The starting design is a minibinder of three helices, set against a glycosyltransferase from the BOP clade. Its first helix makes most of the contacts, with help from the second and a little from the third.

Target sequence: MASSQQPDKAKPHVLLIPFPAQGHVNPLIRLAKALHMRSFHVTFVHTEHNHRRLLRSRGPGVVEEVPGFRFETIPDGLPLAELDGIQDIWKLCEATRRTCPGHVRELVERLSRTHGIPPVTCVIADGAMGFVVHVAKEMGLPAYLFFTTSACGFLAYLNFDQLAKRGYVPFKGK

Starting binder: GYTDEIDEAFDMLESMLTTLAGMMMDYGDGSFSDDDVDAFKSVSRALRELRDAARNGSSDEEIARLAAKYFRLKKDFFDRFQ

The two are predicted to dock like this:
Amino acid sequence: MASSQQPDKAKPHVLLIPFPAQGHVNPLIRLAKALHMRSFHVTFVHTEHNHRRLLRSRGPGVVEEVPGFRFETIPDGLPLAELDGIQDIWKLCEATRRTCPGHVRELVERLSRTHGIPPVTCVIADGAMGFVVHVAKEMGLPAYLFFTTSACGFLAYLNFDQLAKRGYVPFKGK
Amino acid sequence: GYTDEIDEAFDMLESMLTTLAGMMMDYGDGSFSDDDVDAFKSVSRALRELRDAARNGSSDEEIARLAAKYFRLKKDFFDRFQ
Repeated sequence: MASSQQPDKAKPHVLLIPFPAQGHVNPLIRLAKALHMRSFHVTFVHTEHNHRRLLRSRGPGVVEEVPGFRFETIPDGLPLAELDGIQDIWKLCEATRRTCPGHVRELVERLSRTHGIPPVTCVIADGAMGFVVHVAKEMGLPAYLFFTTSACGFLAYLNFDQLAKRGYVPFKGK
Repeated sequence: GYTDEIDEAFDMLESMLTTLAGMMMDYGDGSFSDDDVDAFKSVSRALRELRDAARNGSSDEEIARLAAKYFRLKKDFFDRFQ
């Protein structure tokens, strides 16, 4: 007889990996919660920097787990002393690209060995973390990019700024 | 003051710059020079300076100055690829 399947082991399991900045994390958490309400098993990943920042600002309840919704932490390669956020977006992107691929792979492998958890069936990564798609492909997993801003919003950014549109603008000539 | 709507707008702008940086690294295929990267960093730094000034309640004059700097650097950056 083939091994019996428990309902939780048969569930799709989504691994969600936001870019470690507040504007990226919150939309992805909302997606994660919506998937969980639709009976997906969910693992949401915080990088160490963002994990520490959230704990400081909002307390330990920000990572409270419930059945079928897990939080995991991976290194981002940045010093923990930078809890007030990274001022250099380029440097943060470099650090995630350099450090996260191996840790994502290790996390997926560890989750596949964890009793009582269905194997990861797909990965949703932040659009700023396109390298994760390659990692997922190497592991035979479908991967999707989540963009926090639509193509129309990006085109508006190129032509005019959301701050100007919302009235928070520099004066150029009265 | 610094409303949730303004904070959200800054999050959106930083998210756009972050996504652009990631795409430049992951899909740029070496087409961006060190000068292009330095120009990007100048835009990113100017946006953060503006956000910090707004969040900390700096004067309207200082906020206007920093906003003008951000918009100029942003324009200069994107003009490099016209």

The structures are models, and every effect on binding described here comes from computation, with no experiment behind it.

Along helix 1, the binder's S15 hydrogen-bonds to the target's H24, and its T18 lies against the target's F19, H24 and I89. Further on, the binder's M25 spans the target's W90, C93, E94 and R97, and its D26 forms a salt bridge with that arginine. From helix 2, V37, F40 and K41 gather around the target's W90. All mutations are in the binder, and the residues they touch belong to the target.

The first round combines M16L, R48K and F78G. M16 rests on T149, G153 and Y157, R48 rests on Q87, and F78 has no steady partner. Predicted affinity is similar to that of the starting design, which stays. In a shifted pose, the leucine trades G153 for F154 and the lysine still reaches Q87, so these two conservative swaps seem to do much the same job as before.

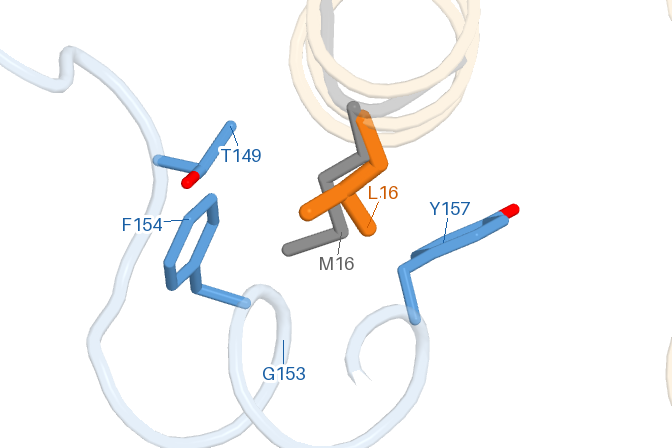
M16L near target T149, G153, F154 and Y157, with the old binder laid onto the new pose, the old side chain gray, the new one orange and target residues blue. These views use one predicted model apiece and draw its polar contacts as dashes; the text goes by what most predictions agree on, which may be fewer bonds.

Next come G22L, M25Y and F78V. G22 grazes C93 and A128, M25 covers the patch from W90 to R97, and F78 is off the interface. The target is predicted to be bound far worse, and the model cannot place the variant reliably. Two enlarged side chains a turn apart may crowd the surface, though no single mutation can be blamed.

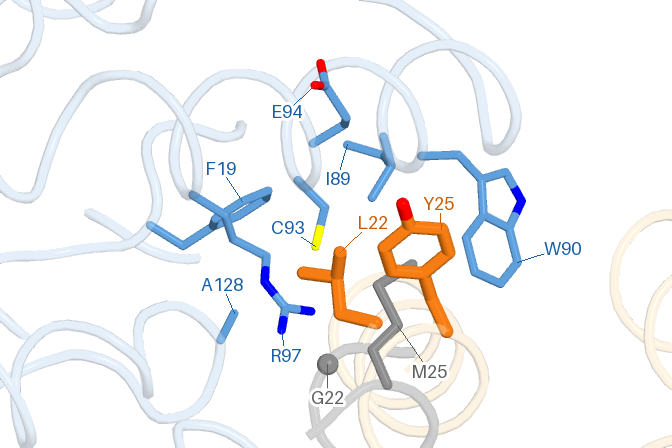
M25Y and G22L among target W90, C93, E94, R97 and A128.

A single change is then made: T18I, at the threonine touching F19, H24 and I89. The predicted outcome is an improvement, and this becomes the best design so far. The pose shifts, but the isoleucine keeps the same partners. It is β-branched like threonine, with hydrocarbon in place of the hydroxyl, which probably suits these largely nonpolar neighbours better.

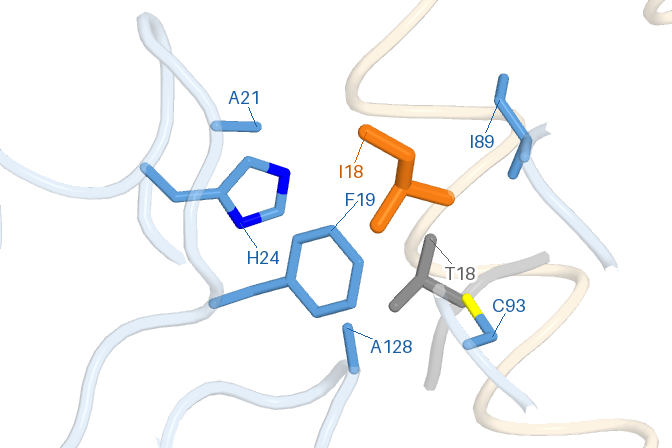
T18I beside target F19, H24 and I89.

On helix 2, F40V, K41T and R48H are tried together. F40 touches I89 and W90, K41 touches W90, and R48 touches Q87. Predicted affinity is far lower than for the best design so far, and no dependable pose emerges. Shorter side chains may leave W90 poorly covered, and both valine and threonine are mediocre helix formers.

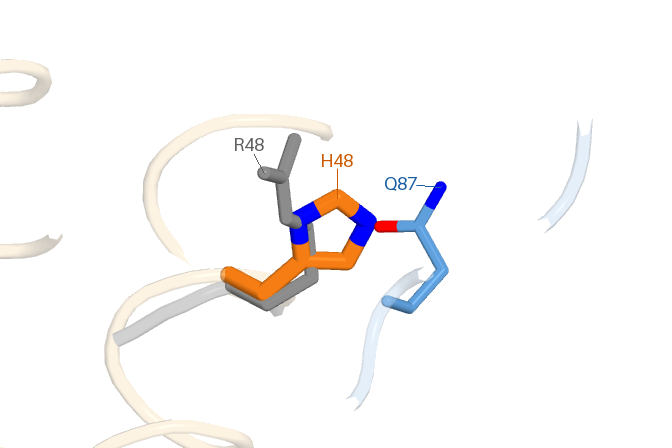
R48H near target Q87, with the variant laid onto the earlier pose.

The next round brings A21G, M25R and K41S. All three original residues touch W90, and M25 also reaches C93, E94 and R97. The model expects far worse binding and finds no convincing placement. Glycine and serine offer the tryptophan less surface, while arginine brings charge to a methionine's site, and any of these could matter.

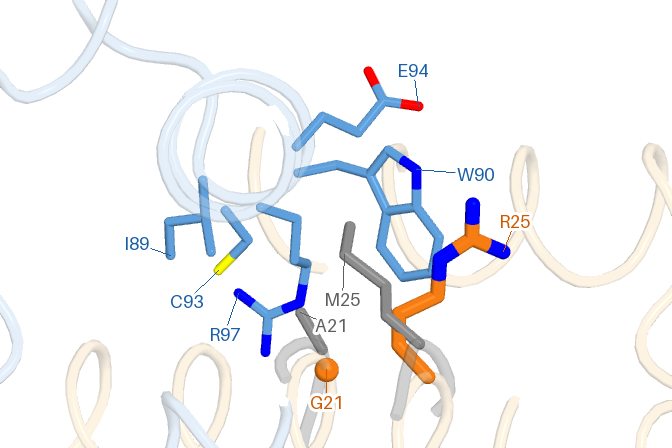
M25R and A21G near target I89, W90, C93, E94 and R97, with the variant laid onto the earlier pose.

M16R arrives with the loop mutations S31V and F32M. In the current pose neither M16 nor S31 has a steady partner, while F32 touches L163. The prediction is essentially no change, so the T18I design stays. The arginine reaches T149, neither loop position holds a contact, and the binder's S15 now bonds to H24 through its backbone. Gains and losses may simply cancel.

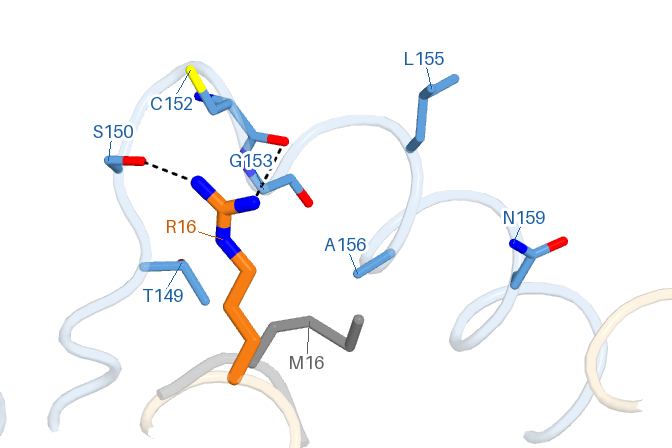
M16R near target T149, S150, C152 and G153.

F81L alters a residue at the end of helix 3 that only brushes Q162 and R166. Predicted affinity is similar, and the mutation is not kept. The leucine makes no steady contact, and the binder resettles, gaining contacts with Q162, L163 and Y168 but losing the hydrogen bond from its S15 to H24. The phenylalanine appears to contribute little.

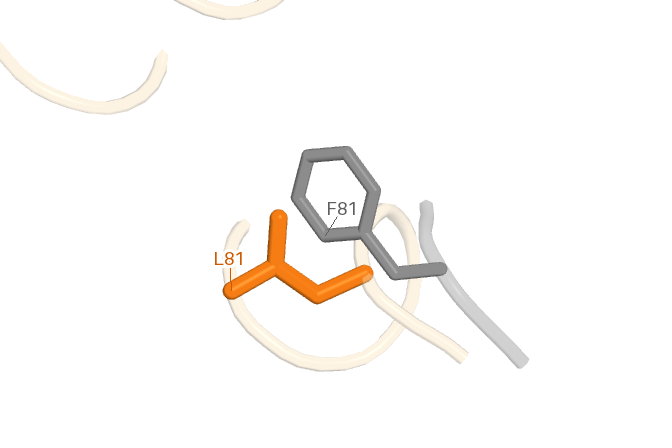
F81L, with the old binder laid onto the new pose and no target residue near enough to draw.

Then come L17E, R80N and F81W. L17 leans on I89, R80 has no lasting contact, and F81 skims Q162 and R166. The target is expected to be bound less well than by the best design so far. The pose moves, putting the glutamate against Y157, and neither of the other new residues engages the target. Replacing the leucine's nonpolar contact with a charge is a plausible cost, though it is not tested alone.

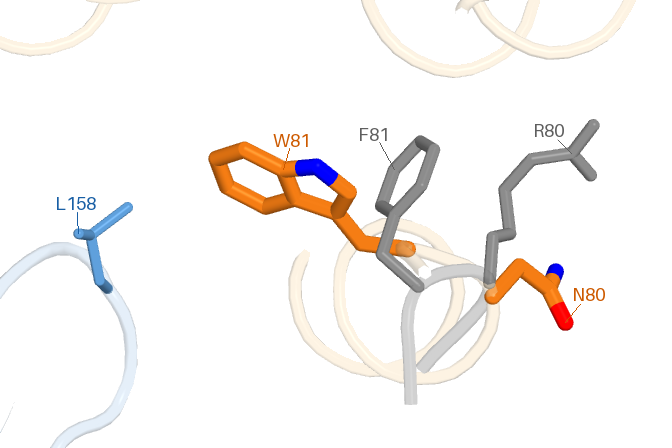
F81W and R80N with target L158, the old binder laid onto the new pose.

The following set is E14Q, S15V and F40L. E14 grazes I89, S15 hydrogen-bonds to H24, and F40 lies against I89 and W90. The computed outcome is a decline. The glutamine makes no steady contact, the valine meets G23, H24 and T149 without the hydrogen bond, and the leucine keeps only I89. A branched residue may be awkward at position 15, or the lost W90 contact may be the problem.

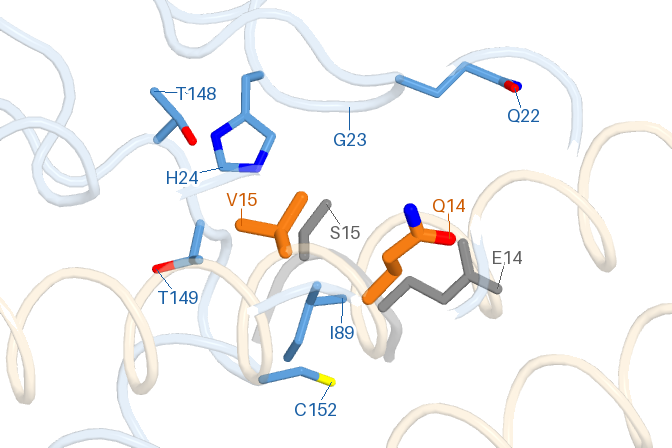
S15V and E14Q near target G23, H24, I89 and T149.

M25R is now tried alone, replacing the methionine that spans W90, C93, E94 and R97. Predicted affinity is far lower, with no reliable pose, so this mutation is damaging even without its earlier companions. Methionine is flexible and uncharged, and can mould itself against a tryptophan and a cysteine. Arginine might pair with E94, but it would probably sit uncomfortably close to R97.

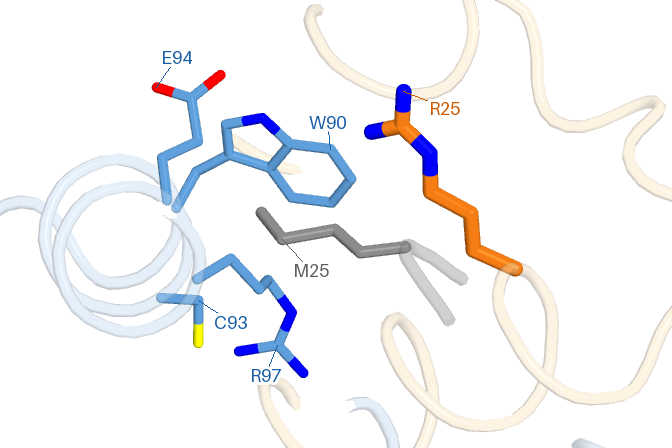
M25R beside target W90, C93, E94 and R97, with the variant laid onto the earlier pose.

M16Y, T19D and G22A all fall on helix 1. M16 has no steady partner, T19 touches F147, and the backbone of G22 hydrogen-bonds to R97. The target is predicted to be bound better, and all three are carried forward. In the shifted pose, the tyrosine lies over G153, the alanine meets A128, and the aspartate hydrogen-bonds to T149, despite the like charge of the target's nearby D126. The binder's S15 loses its bond to H24. A glycine leaves room for a ring to lie against it, and alanine steadies a helix, but the credit cannot be divided.

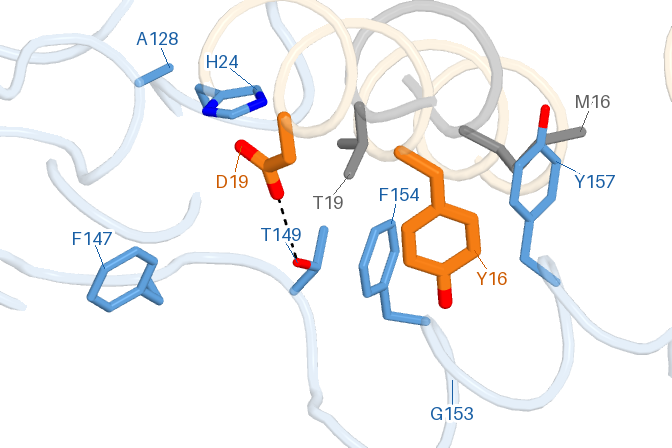
T19D and M16Y among target F147, T149, G153, F154 and Y157.

The next change is A21V, at the alanine facing W90. The predicted result is a decline. Valine still touches the tryptophan, but the pose shifts: despite some new contacts, the binder's L17 loses I89, its M24 loses W90 and its M25 loses E94. The extra bulk probably pushes the helix out of its close fit.

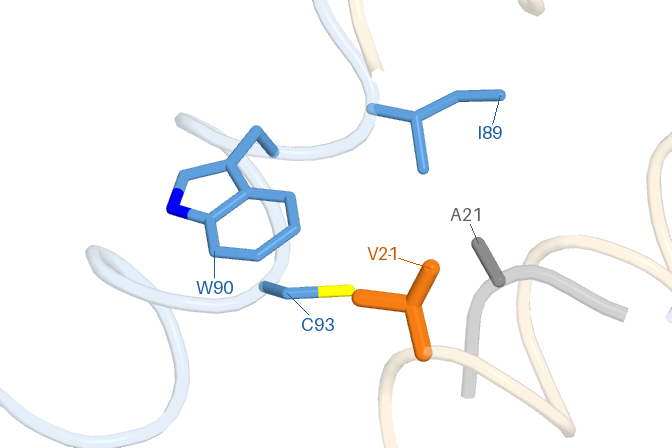
A21V beside target I89, W90 and C93.

S31R, F40M and S42A follow. Of the original residues only F40 has steady contacts, with I89 and W90. Predicted affinity is far lower than for the best design so far. The methionine just brushes W90, the other two stay clear of the target, and a few contacts appear elsewhere. Thinner cover of W90 may contribute, but the contacts do not explain so large a drop.

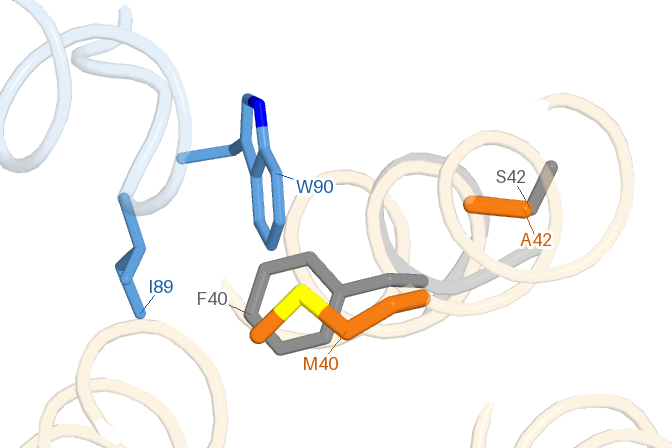
F40M and S42A near target I89 and W90.

Another round joins D11F, D26E and D52E. D11 skims Q22 and G23, D26 is salt-bridged to R97, and D52 grazes I86. The model expects weaker binding. The phenylalanine settles on Q22, the glutamate at 26 preserves the bridge, and position 52 has no steady partner. These modest contact changes give no clear cause.

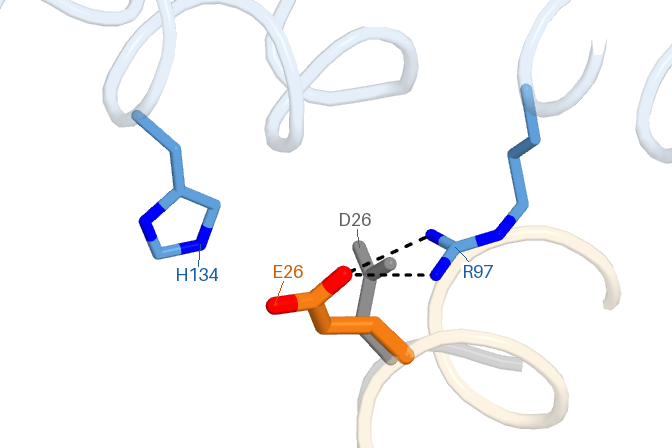
D26E with target R97 and H134.

Next are S15A, S31R and D52I. By now S15 only brushes G23, H24 and T149, S31 has no steady partner, and D52 grazes I86. The computed outcome is an improvement, and the trio is kept. The alanine nestles against G23 and hydrogen-bonds to H24 through its backbone, while the other two show no steady contact in this comparison. A small helix-favoring residue plausibly fits here, although the gain belongs to the set.

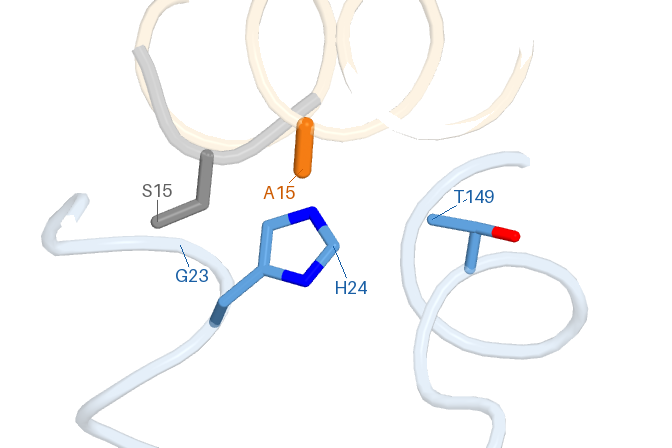
S15A beside target G23, H24 and T149.

M23F, F40M and L50W are then combined. M23 and L50 have no lasting partners, and F40 touches I89 and W90. Predicted affinity is higher, making this the best design so far. The tryptophan reaches P170, the methionine rests on W90, and the phenylalanine stays off the target. As the pose shifts, the binder's S44 gains hydrogen bonds to D88 and the backbone of I89. Helix 2 may simply seat better. F40M also featured in a much poorer variant, so its effect probably depends on its company.

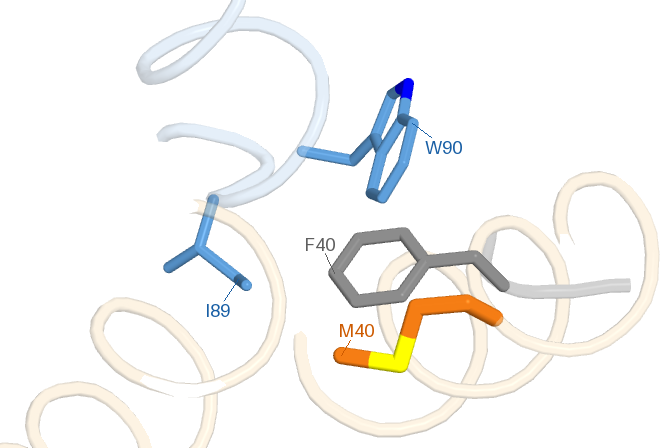
F40M beside target I89 and W90.

The next mutations are D7E, L20I and R45N. D7 forms a salt bridge with R53, L20 lies on Y157, and the backbone of R45 hydrogen-bonds to D88. The target is predicted to be bound worse. Positions 7 and 45 lose their contacts, the isoleucine moves to F154, and the binder's S44 loses its hydrogen bonds to the D88–W90 stretch. New contacts with A151 and L155 apparently fail to make up for the lost polar ones.

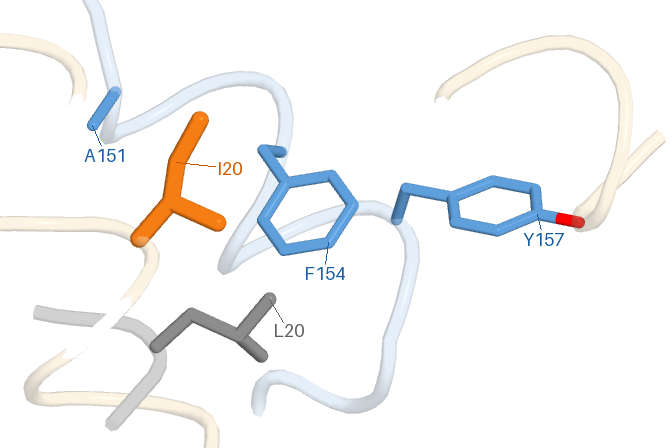
L20I near target A151, F154 and Y157.

D7N, D11G and E14D alter the acidic start of helix 1. D7 and D11 both pair with R53, D11 also touches Q22, and E14 rests on I89. The predicted outcome is a steep decline. The new aspartate keeps I89, but the asparagine and glycine only skim the target, and the binder's W50 loses P170 as the pose moves. Losing the salt bridges to R53 is a likely cause, perhaps compounded by glycine loosening the helix.

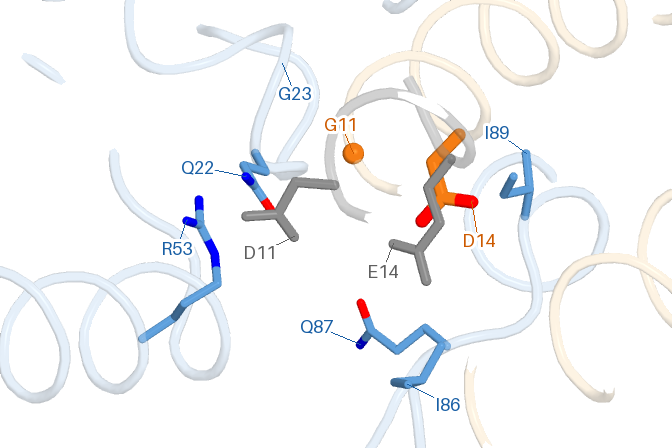
E14D and D11G near target Q22, G23, R53 and I89.

The best design overall carries S15A, M16Y, T18I, T19D, G22A, M23F, S31R, F40M, L50W and D52I. It is predicted to bind far better than the starting design, and its interface is modelled with confidence.

Final binder: GYTDEIDEAFDMLEAYLIDLAAFMMDYGDGRFSDDDVDAMKSVSRALREWRIAARNGSSDEEIARLAAKYFRLKKDFFDRFQ

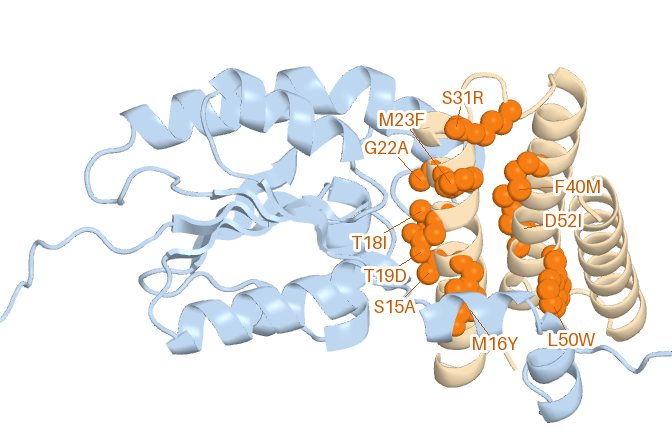
The whole final complex, with the target pale blue, the binder pale orange and the side chains that differ from the start shown as orange spheres.

For this target, the predictions favor a closely fitted helix 1 with a largely nonpolar centre. Single mutations give the clearest guidance: isoleucine at binder position 18 against the target's F19, H24 and I89, alanine over valine at 21 against W90, and methionine over arginine at 25. Combined mutations suggest alanines at 15 and 22, leucine at 17 against I89, and tyrosine at 16 over G153. The aspartate at 19 is accommodated, bonding to T149, but has no proven benefit of its own.

Around that centre, the favored design pairs binder aspartates 7 and 11 with the target's R53, and aspartate 26 with R97. On helix 2, it keeps V37, M40 and K41 around the target's W90, uses S44 to hydrogen-bond to the D88–W90 stretch, and reaches P170 with W50. The predictions argue against extra bulk at binder position 21 and positive charge at 25. More tentatively, they discourage large residues at 22, shortening the side chains around W90, and removing the acids that face R53.